The starting design was a nanobody (VHH) directed at an archaeal MoaD/ThiS family protein.

Target sequence: MLITAHIDRENRTKPLALDRGANVSGLLRALGINPVTVIVARNGEVVMEDDELHDGDSLSIMSVVSGG

Starting nanobody: QVQLVESGGGPVEAGGSLRLSCAASGRTDSLDLMAWFRQAPGKEREFLSVLVLRFDVTSIADSVKGRFTMSRDPAKITVYLQMNGLKPEDTAVYYCAAKSGVNLSRLRRADFYDDWGQGTQVTVSS

This is the structural model for those sequences.
């Protein structure tokens, strides 16, 4: 399945191909992002690590840790 | 420590509306999350909603989606729970909770939150 991740800290939008049935935790692992450093939202609503992703999802990954 | 004070509870007729408020004070500068829970007699605390303060995004429990909305005052650390279409089943003590830090697997868990208000009673009569 193909999803789009917008990574706020990098001001970057990245397409990713994930296995069907992948969840938010799988997305964060593929990006190398520690889940305690971010909030992930879909359509303005927070999603949890175990929430399943669907083909065509557009996600915002928002860092809660300031970086230089 | 963060101090939380809930207000706005009380009796209301079925089908009515209430707006709860929770004001945070103390060490609020590192606060990441504010949430609403409720507890009916003899039951566990039930997650209702969470707001991520930095990004102004929310999650709301499926059981109240479409009836309850969480929002904030942009000028201060105060959050609101707008409750519409109230039912007798909504009768409970409503609690405000707060956390410094996030964890995407634990945002809906009562035991994740460090600071709690004293609660405000909502009683919905038929």
């Amino acid at each position: 399945m193909l999803i789009t991740a917008h990574i706020d800290r990098e001001n970057r939008t990245k397409p990713l191909a994930l296995d069907r049935g992948a969840n938010v935790s799988g997305l964060l692992r593929a990006l190398g992002i520690n889940p305690v450093t971010v909030i992930v939202a879909r359509n303005g609503e927070v999603v949890m690590e175990d929430d399943e992703l669907h083909d065509g999802d557009s996600l915002s990954i928002m860092s809660v840790v300031s970086g230089g | 420590q963060v101090q939380l004070v809930e207000s706005g509870g009380g009796p209301v007729e079925a089908g009515g509306s209430l707006r709860l408020s929770c004001a945070a004070s103390g060490r609020t500068d590192s606060l990441d999350l504010m949430a609403w829970f409720r507890q009916a007699p003899g039951k566990e605390r039930e997650f209702l909603s969470v707001l991520v303060l930095r990004f102004d995004v929310t999650s709301i429990a499926d059981s109240v989606k479409g009836r309850f909305t969480m929002s904030r005052d942009p000028a201060k650390i105060t959050v609101y729970l707008q409750m519409n279409g109230l039912k007798p089943e909504d009768t409970a003590v409503y609690y405000c909770a707060a956390k410094s830090g996030v964890n995407l697997s634990r945002l809906r868990r009562a035991d994740f939150y460090d600071d709690w208000g004293q609660g405000t009673q909502v009683t919905v009569s038929s």

All structures here were computed, and mutants were judged by predicted interface quality rather than measured affinity. Numbering is sequential along each chain and follows no antibody scheme.

CDR2 lay along the target's strands and an adjoining loop: V52 touched target I39, R54 target V64, F55 target M62 and S63, V57 target V46 and M62, and S59 target V46. The T58 backbone hydrogen-bonded to that of target V46, and framework K65 formed a salt bridge with target E45. In CDR3, V102 to S105 covered target V36, I39, V40, E49 and V64, while L107 and R108 rested on target M48.

Substitutions always refer to the nanobody. Each mutant was made from, and compared with, the best design so far, called the reference.

## V102T

The affinity of V102T was estimated to be close to that of the reference, still the starting design. Threonine, similar in shape to valine but more polar, kept the contact with target I39 and lost the one with V64, which seemed dispensable.

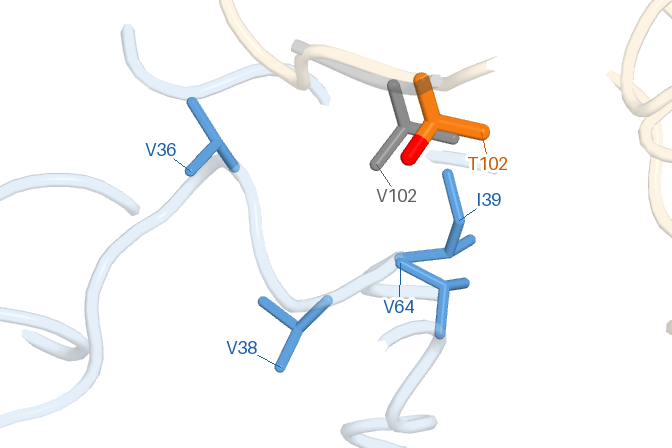
V102T near target I39 and V64, with the old side chain gray, the new one orange and target residues blue. Here and below, any dashes link polar atoms that lie close in one sampled model; the text counts only contacts that most of the models share.

## T58L/L104G

The predicted effect of T58L/L104G on binding was neutral. Glycine gave up most of the leucine's contact with target I39, V40 and E49, including a backbone hydrogen bond to E49. Meanwhile, L58 added a backbone bond to target G44, and S105 hydrogen-bonded to target E49. Gains may have offset losses.

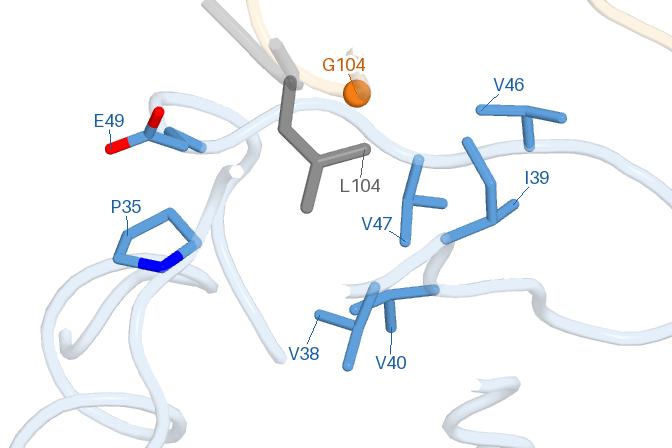
L104G with target I39, V40 and E49.

## F55T

F55T was expected to weaken binding. F55 had lain against target M62 and S63, and the mutant could not be placed reliably. A small polar side chain probably could not replace the ring's broad nonpolar face.

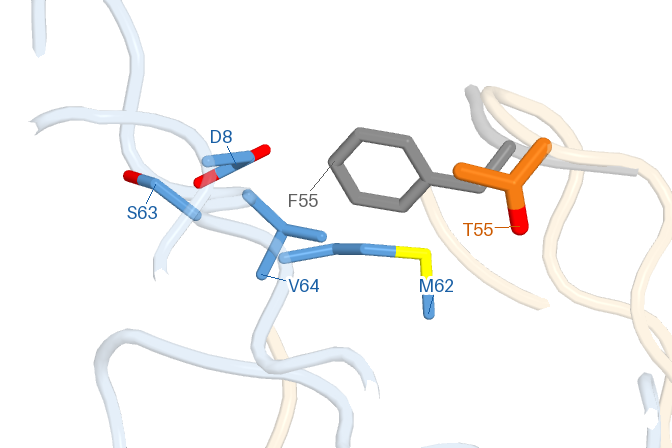
F55T with target M62, S63 and V64.

## L104M

For L104M, estimated affinity stayed near that of the reference. Methionine touched the same target residues as leucine, I39, V40 and E49, though the backbone bond to E49 disappeared. Another flexible hydrophobe apparently offered nothing new.

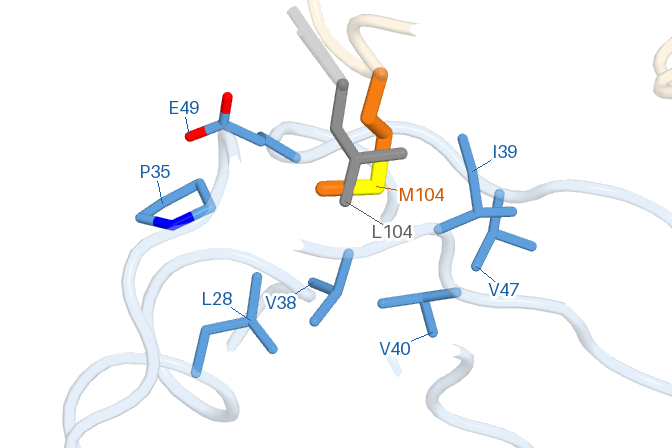
L104M with target I39, V40 and E49.

## V57F

The modelled effect of V57F was neutral. The ring kept target M62 and exchanged V46 for A41 and G44, suggesting room for a larger group but no net benefit from this one.

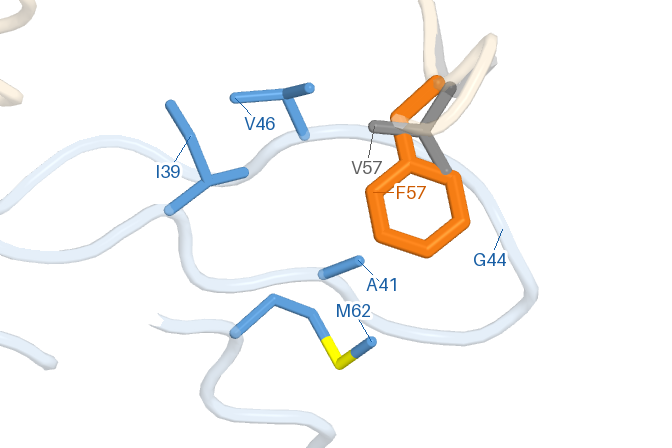
V57F with target A41, G44, V46 and M62.

## V57T

V57T was predicted to leave binding about unchanged. Threonine stayed on target V46 and touched E45 instead of M62, while R108 gained a salt bridge to target D50. A small polar group appeared tolerable here.

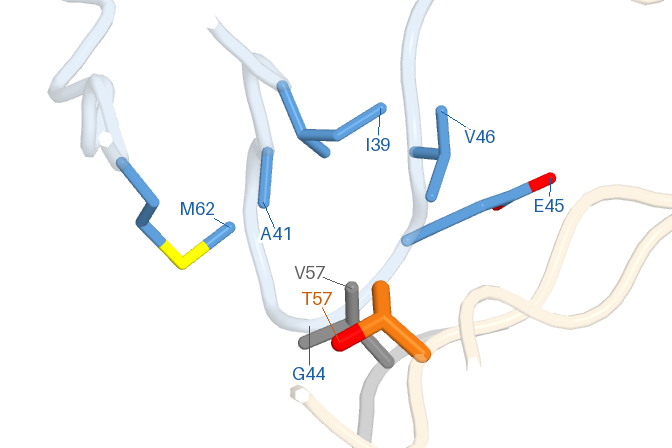
V57T with target E45, V46 and M62.

## S59F

The affinity of S59F was estimated to be lower than that of the reference. Serine had touched target V46. The mutant had no dependable binding pose, so contacts could not explain the drop.

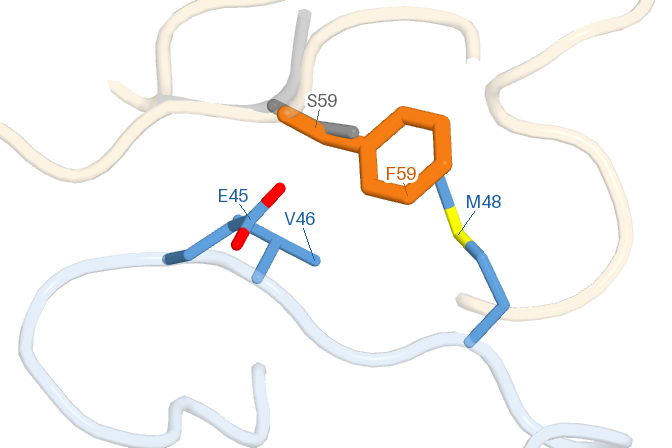
S59F with target E45, V46 and M48.

## L104Y

The computed effect of L104Y was an improvement, and it became the reference. Tyrosine retained target I39, V40 and E49, added V47 and M48, and hydrogen-bonded to the V47 backbone, though the backbone bond to E49 was lost. A ring with a polar tip plausibly suited this nonpolar patch with accessible backbone. In CDR2, V57 gained target A41 and G44, and T58 gained a backbone bond to G44.

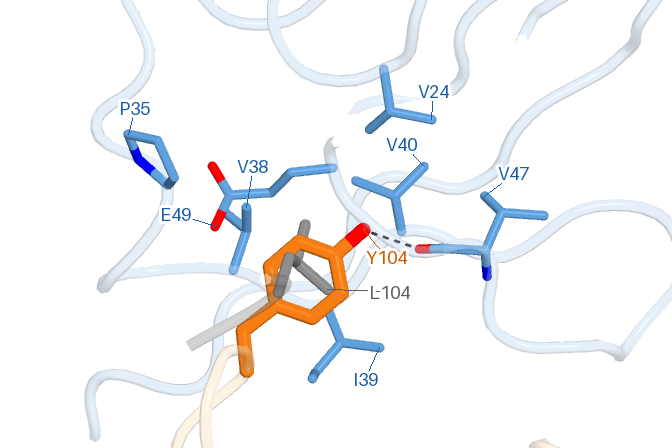
L104Y with target I39, V40, V47 and E49.

## T58A/S59Y

T58A/S59Y was expected to strengthen binding, and both substitutions were carried forward alongside L104Y. Y59 spanned target V46 and M48, where serine had reached only V46. A58 kept the backbone bond to target V46 but lost that to G44. In CDR3, S105 hydrogen-bonded to target E49 and R108 paired with target D50.

Neither substitution could be credited alone. Since S59F had fared worse, ring size was not enough; the hydroxyl, the smaller neighbor or the Y104 background may have mattered.

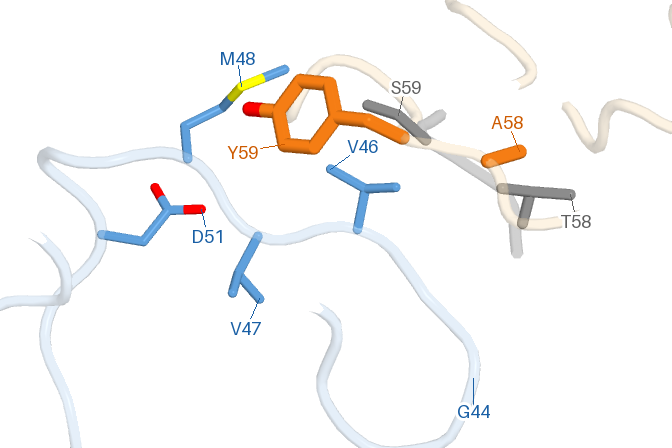
T58A/S59Y with target G44, V46 and M48.

## R108L

Estimated affinity for R108L fell far below that of the reference, and no reliable pose emerged. Arginine had rested on target M48 while forming a salt bridge with D50. Leucine could supply nonpolar surface but neither the reach nor the charge, a likely cause of the loss.

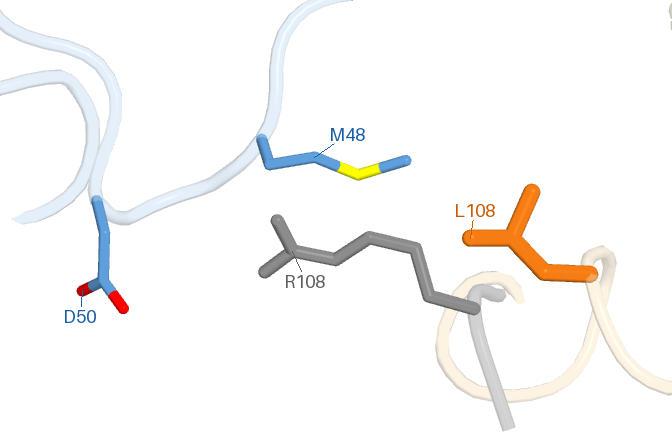
R108L with target M48 and D50.

## L107I

The predicted effect of L107I was a large reduction in binding. Both isomers touched target M48, so the contacts did not explain it. Branching next to the backbone may have disturbed the shape of CDR3.

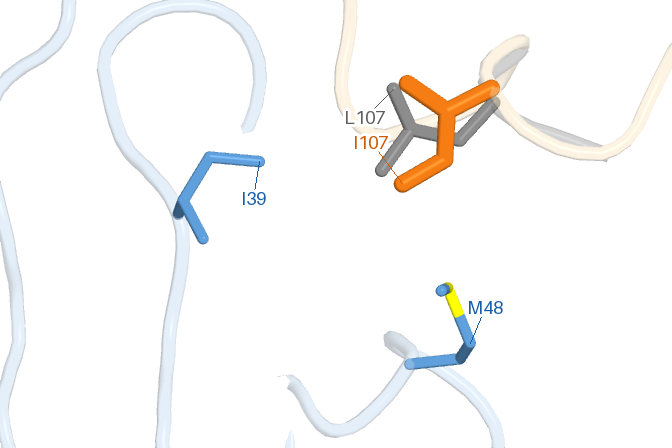
L107I with target I39 and M48.

## F55I

F55I was expected to weaken binding greatly, although isoleucine kept target M62 and added I39. Taken with F55T, this suggested that the position needed a flat aromatic face or disliked β-branching, and that hydrophobicity alone was insufficient.

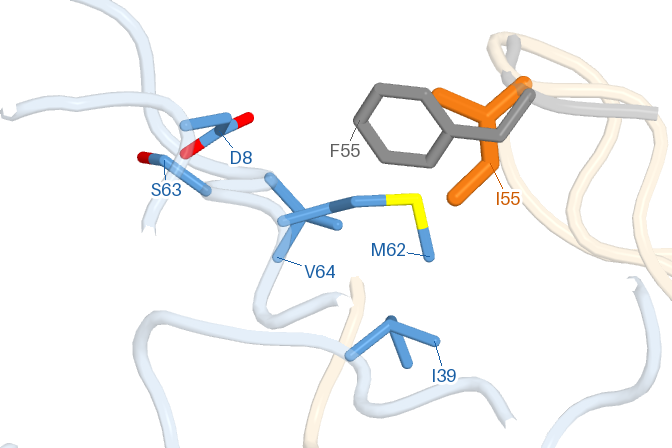
F55I with target I39 and M62.

## V57N/A58K

The affinity of V57N/A58K was estimated to be below that of the reference. Asparagine replaced valine's packing on target G44 and V46 with a hydrogen bond to the G44 backbone. K58 kept the backbone bond to target V46 and added nothing. Either lost packing or the long lysine could have been responsible.

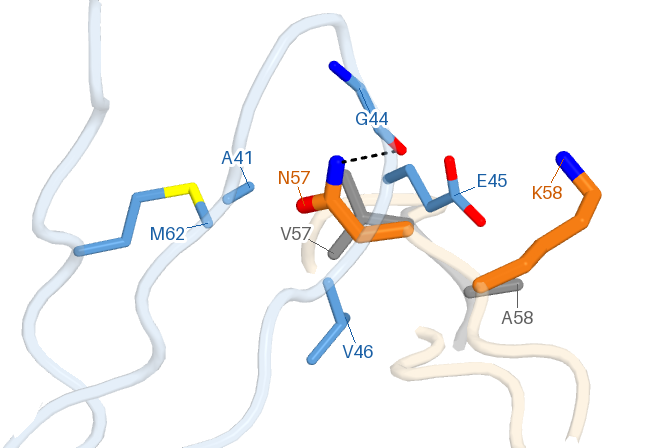
V57N/A58K with target G44, E45 and V46.

## Y104W

The computed effect of Y104W was a steep loss of binding. Tryptophan kept all of tyrosine's contacts, by then including target V24 and P35, and added L28. However, S105, L107 and R108 lost their respective links to target E49, M48 and D50. The larger ring may have been accommodated at the expense of the rest of CDR3.

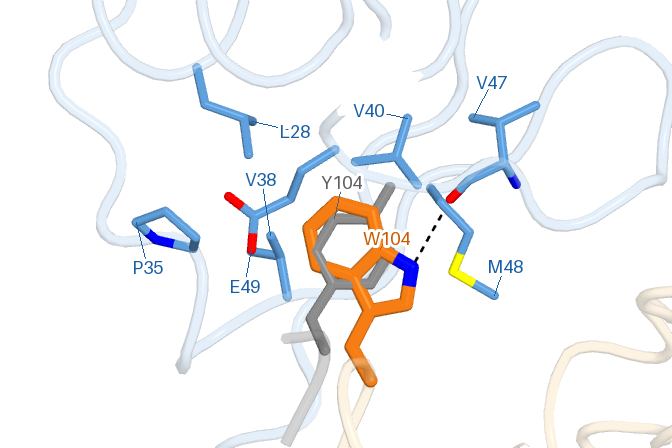
Y104W with target L28, P35, V47 and M48.

## Y59H

Y59H was predicted to leave binding much the same. Histidine still covered target V46 and M48 and added a hydrogen bond to the V46 backbone. It appeared to be an adequate stand-in as another polar ring, but tyrosine was retained.

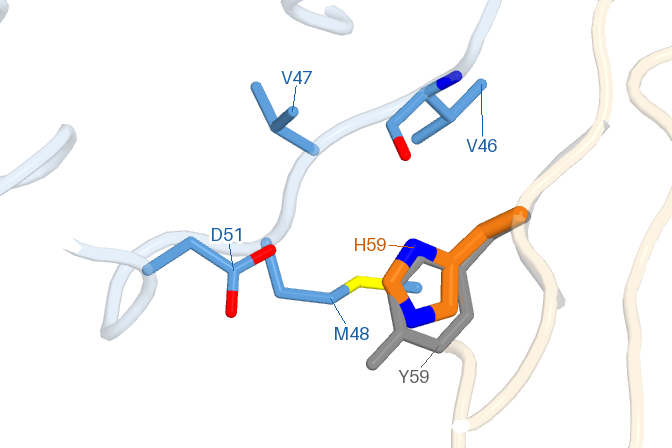
Y59H with target V46 and M48.

## R54S

R54S had a lower estimated affinity than the reference. Arginine had only grazed target S63 and V64, and serine grazed V64 alone, so direct contacts explained little. An effect on loop shape or overall charge was possible.

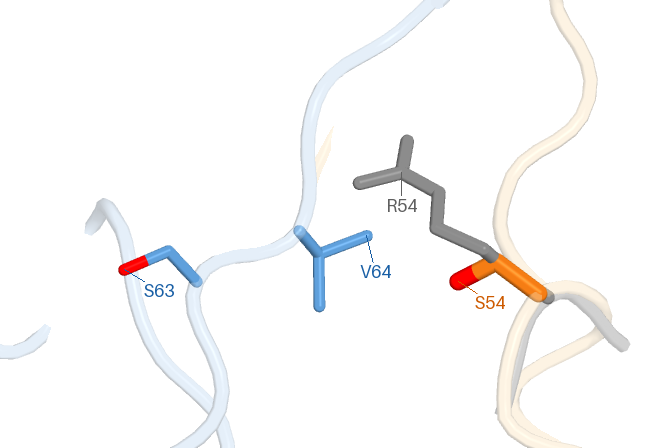
R54S with target S63 and V64.

## A58V

The modelled effect of A58V was a reduction in binding. The backbone bond to target V46 persisted, but V52 lost contact with target I39. Extra bulk may have shifted CDR2 in this background, although threonine and leucine had been comparable in an earlier one.

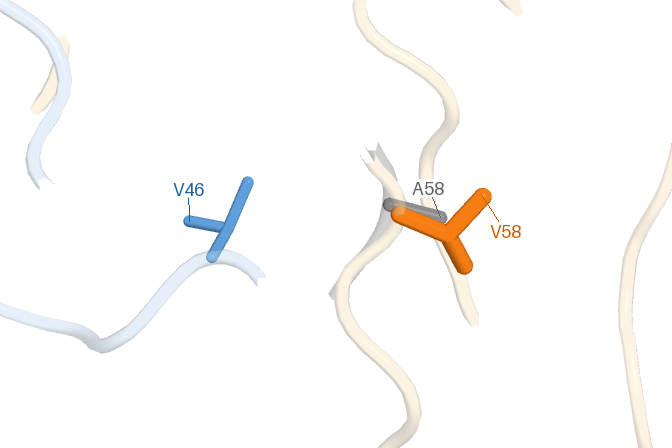
A58V with target V46.

## V57M

V57M was expected to strengthen binding and became the reference. Methionine kept target G44, left V46 and restored the M62 contact that valine had lost with T58A/S59Y. Phenylalanine had also reached M62 without benefit, so the gain may have depended on methionine's flexibility or on the substitutions acquired since.

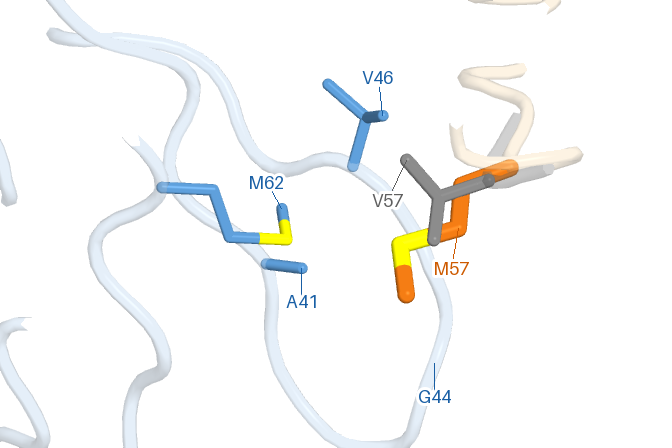
V57M with target G44, V46 and M62.

## Y59R

The affinity of Y59R was estimated to be far below that of the reference. Arginine kept target V46 and M48, touched E45 and formed a salt bridge with D51, so the contacts did not account for the loss. An exposed ion pair may have been poor compensation for a ring covering nonpolar surface.

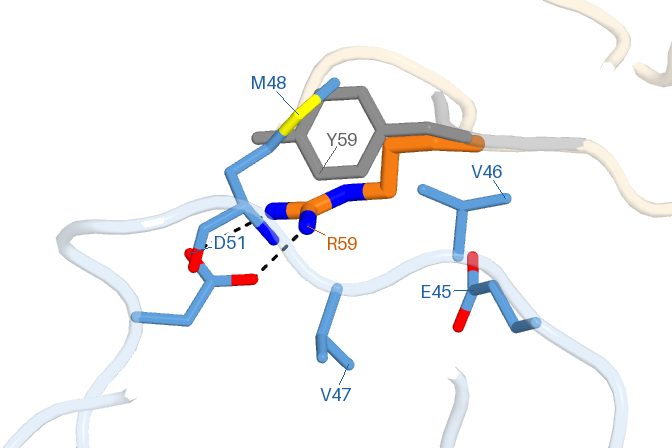
Y59R with target E45, V46, M48 and D51.

## The resulting design and the target's preferences

The best design was V57M/T58A/S59Y/L104Y. It had a confidently modelled interface and was predicted to bind far better than the start.

Final nanobody: QVQLVESGGGPVEAGGSLRLSCAASGRTDSLDLMAWFRQAPGKEREFLSVLVLRFDMAYIADSVKGRFTMSRDPAKITVYLQMNGLKPEDTAVYYCAAKSGVNYSRLRRADFYDDWGQGTQVTVSS

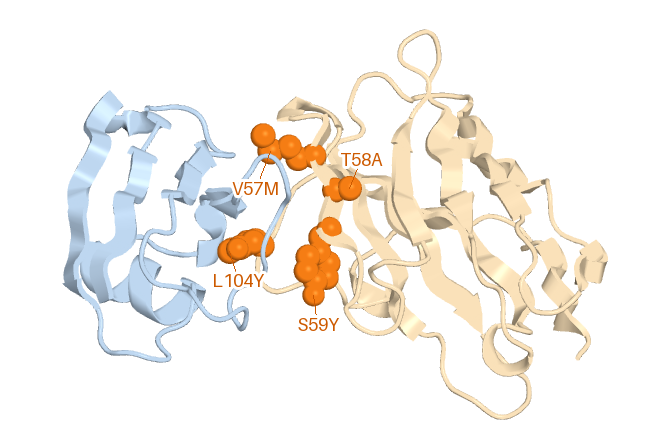
The final complex, with the target pale blue, the nanobody pale orange and side chains that differ from the start as orange spheres.

The predictions favored covering the target's nonpolar surface around I39, V46, M48 and M62, supported by backbone hydrogen bonds. In CDR3, this meant tyrosine at 104, packed around target I39 and V40 and bonded to the V47 backbone, leucine at 107 on target M48, and arginine at 108 reaching target D50. In CDR2, they favored phenylalanine at 55 and methionine at 57 on target M62, alanine at 58 with its backbone paired to target V46, and a polar ring, tyrosine or histidine, at 59 over target V46 and M48. R54 was worth keeping despite its marginal contact.

The predictions disfavored tryptophan at 104, loss of R108, arginine at 59, phenylalanine at 59 in the starting background, and the β-branched replacements tried at 55, 107 and, once alanine was present, 58. An added contact or salt bridge was not in itself a sign of better predicted binding.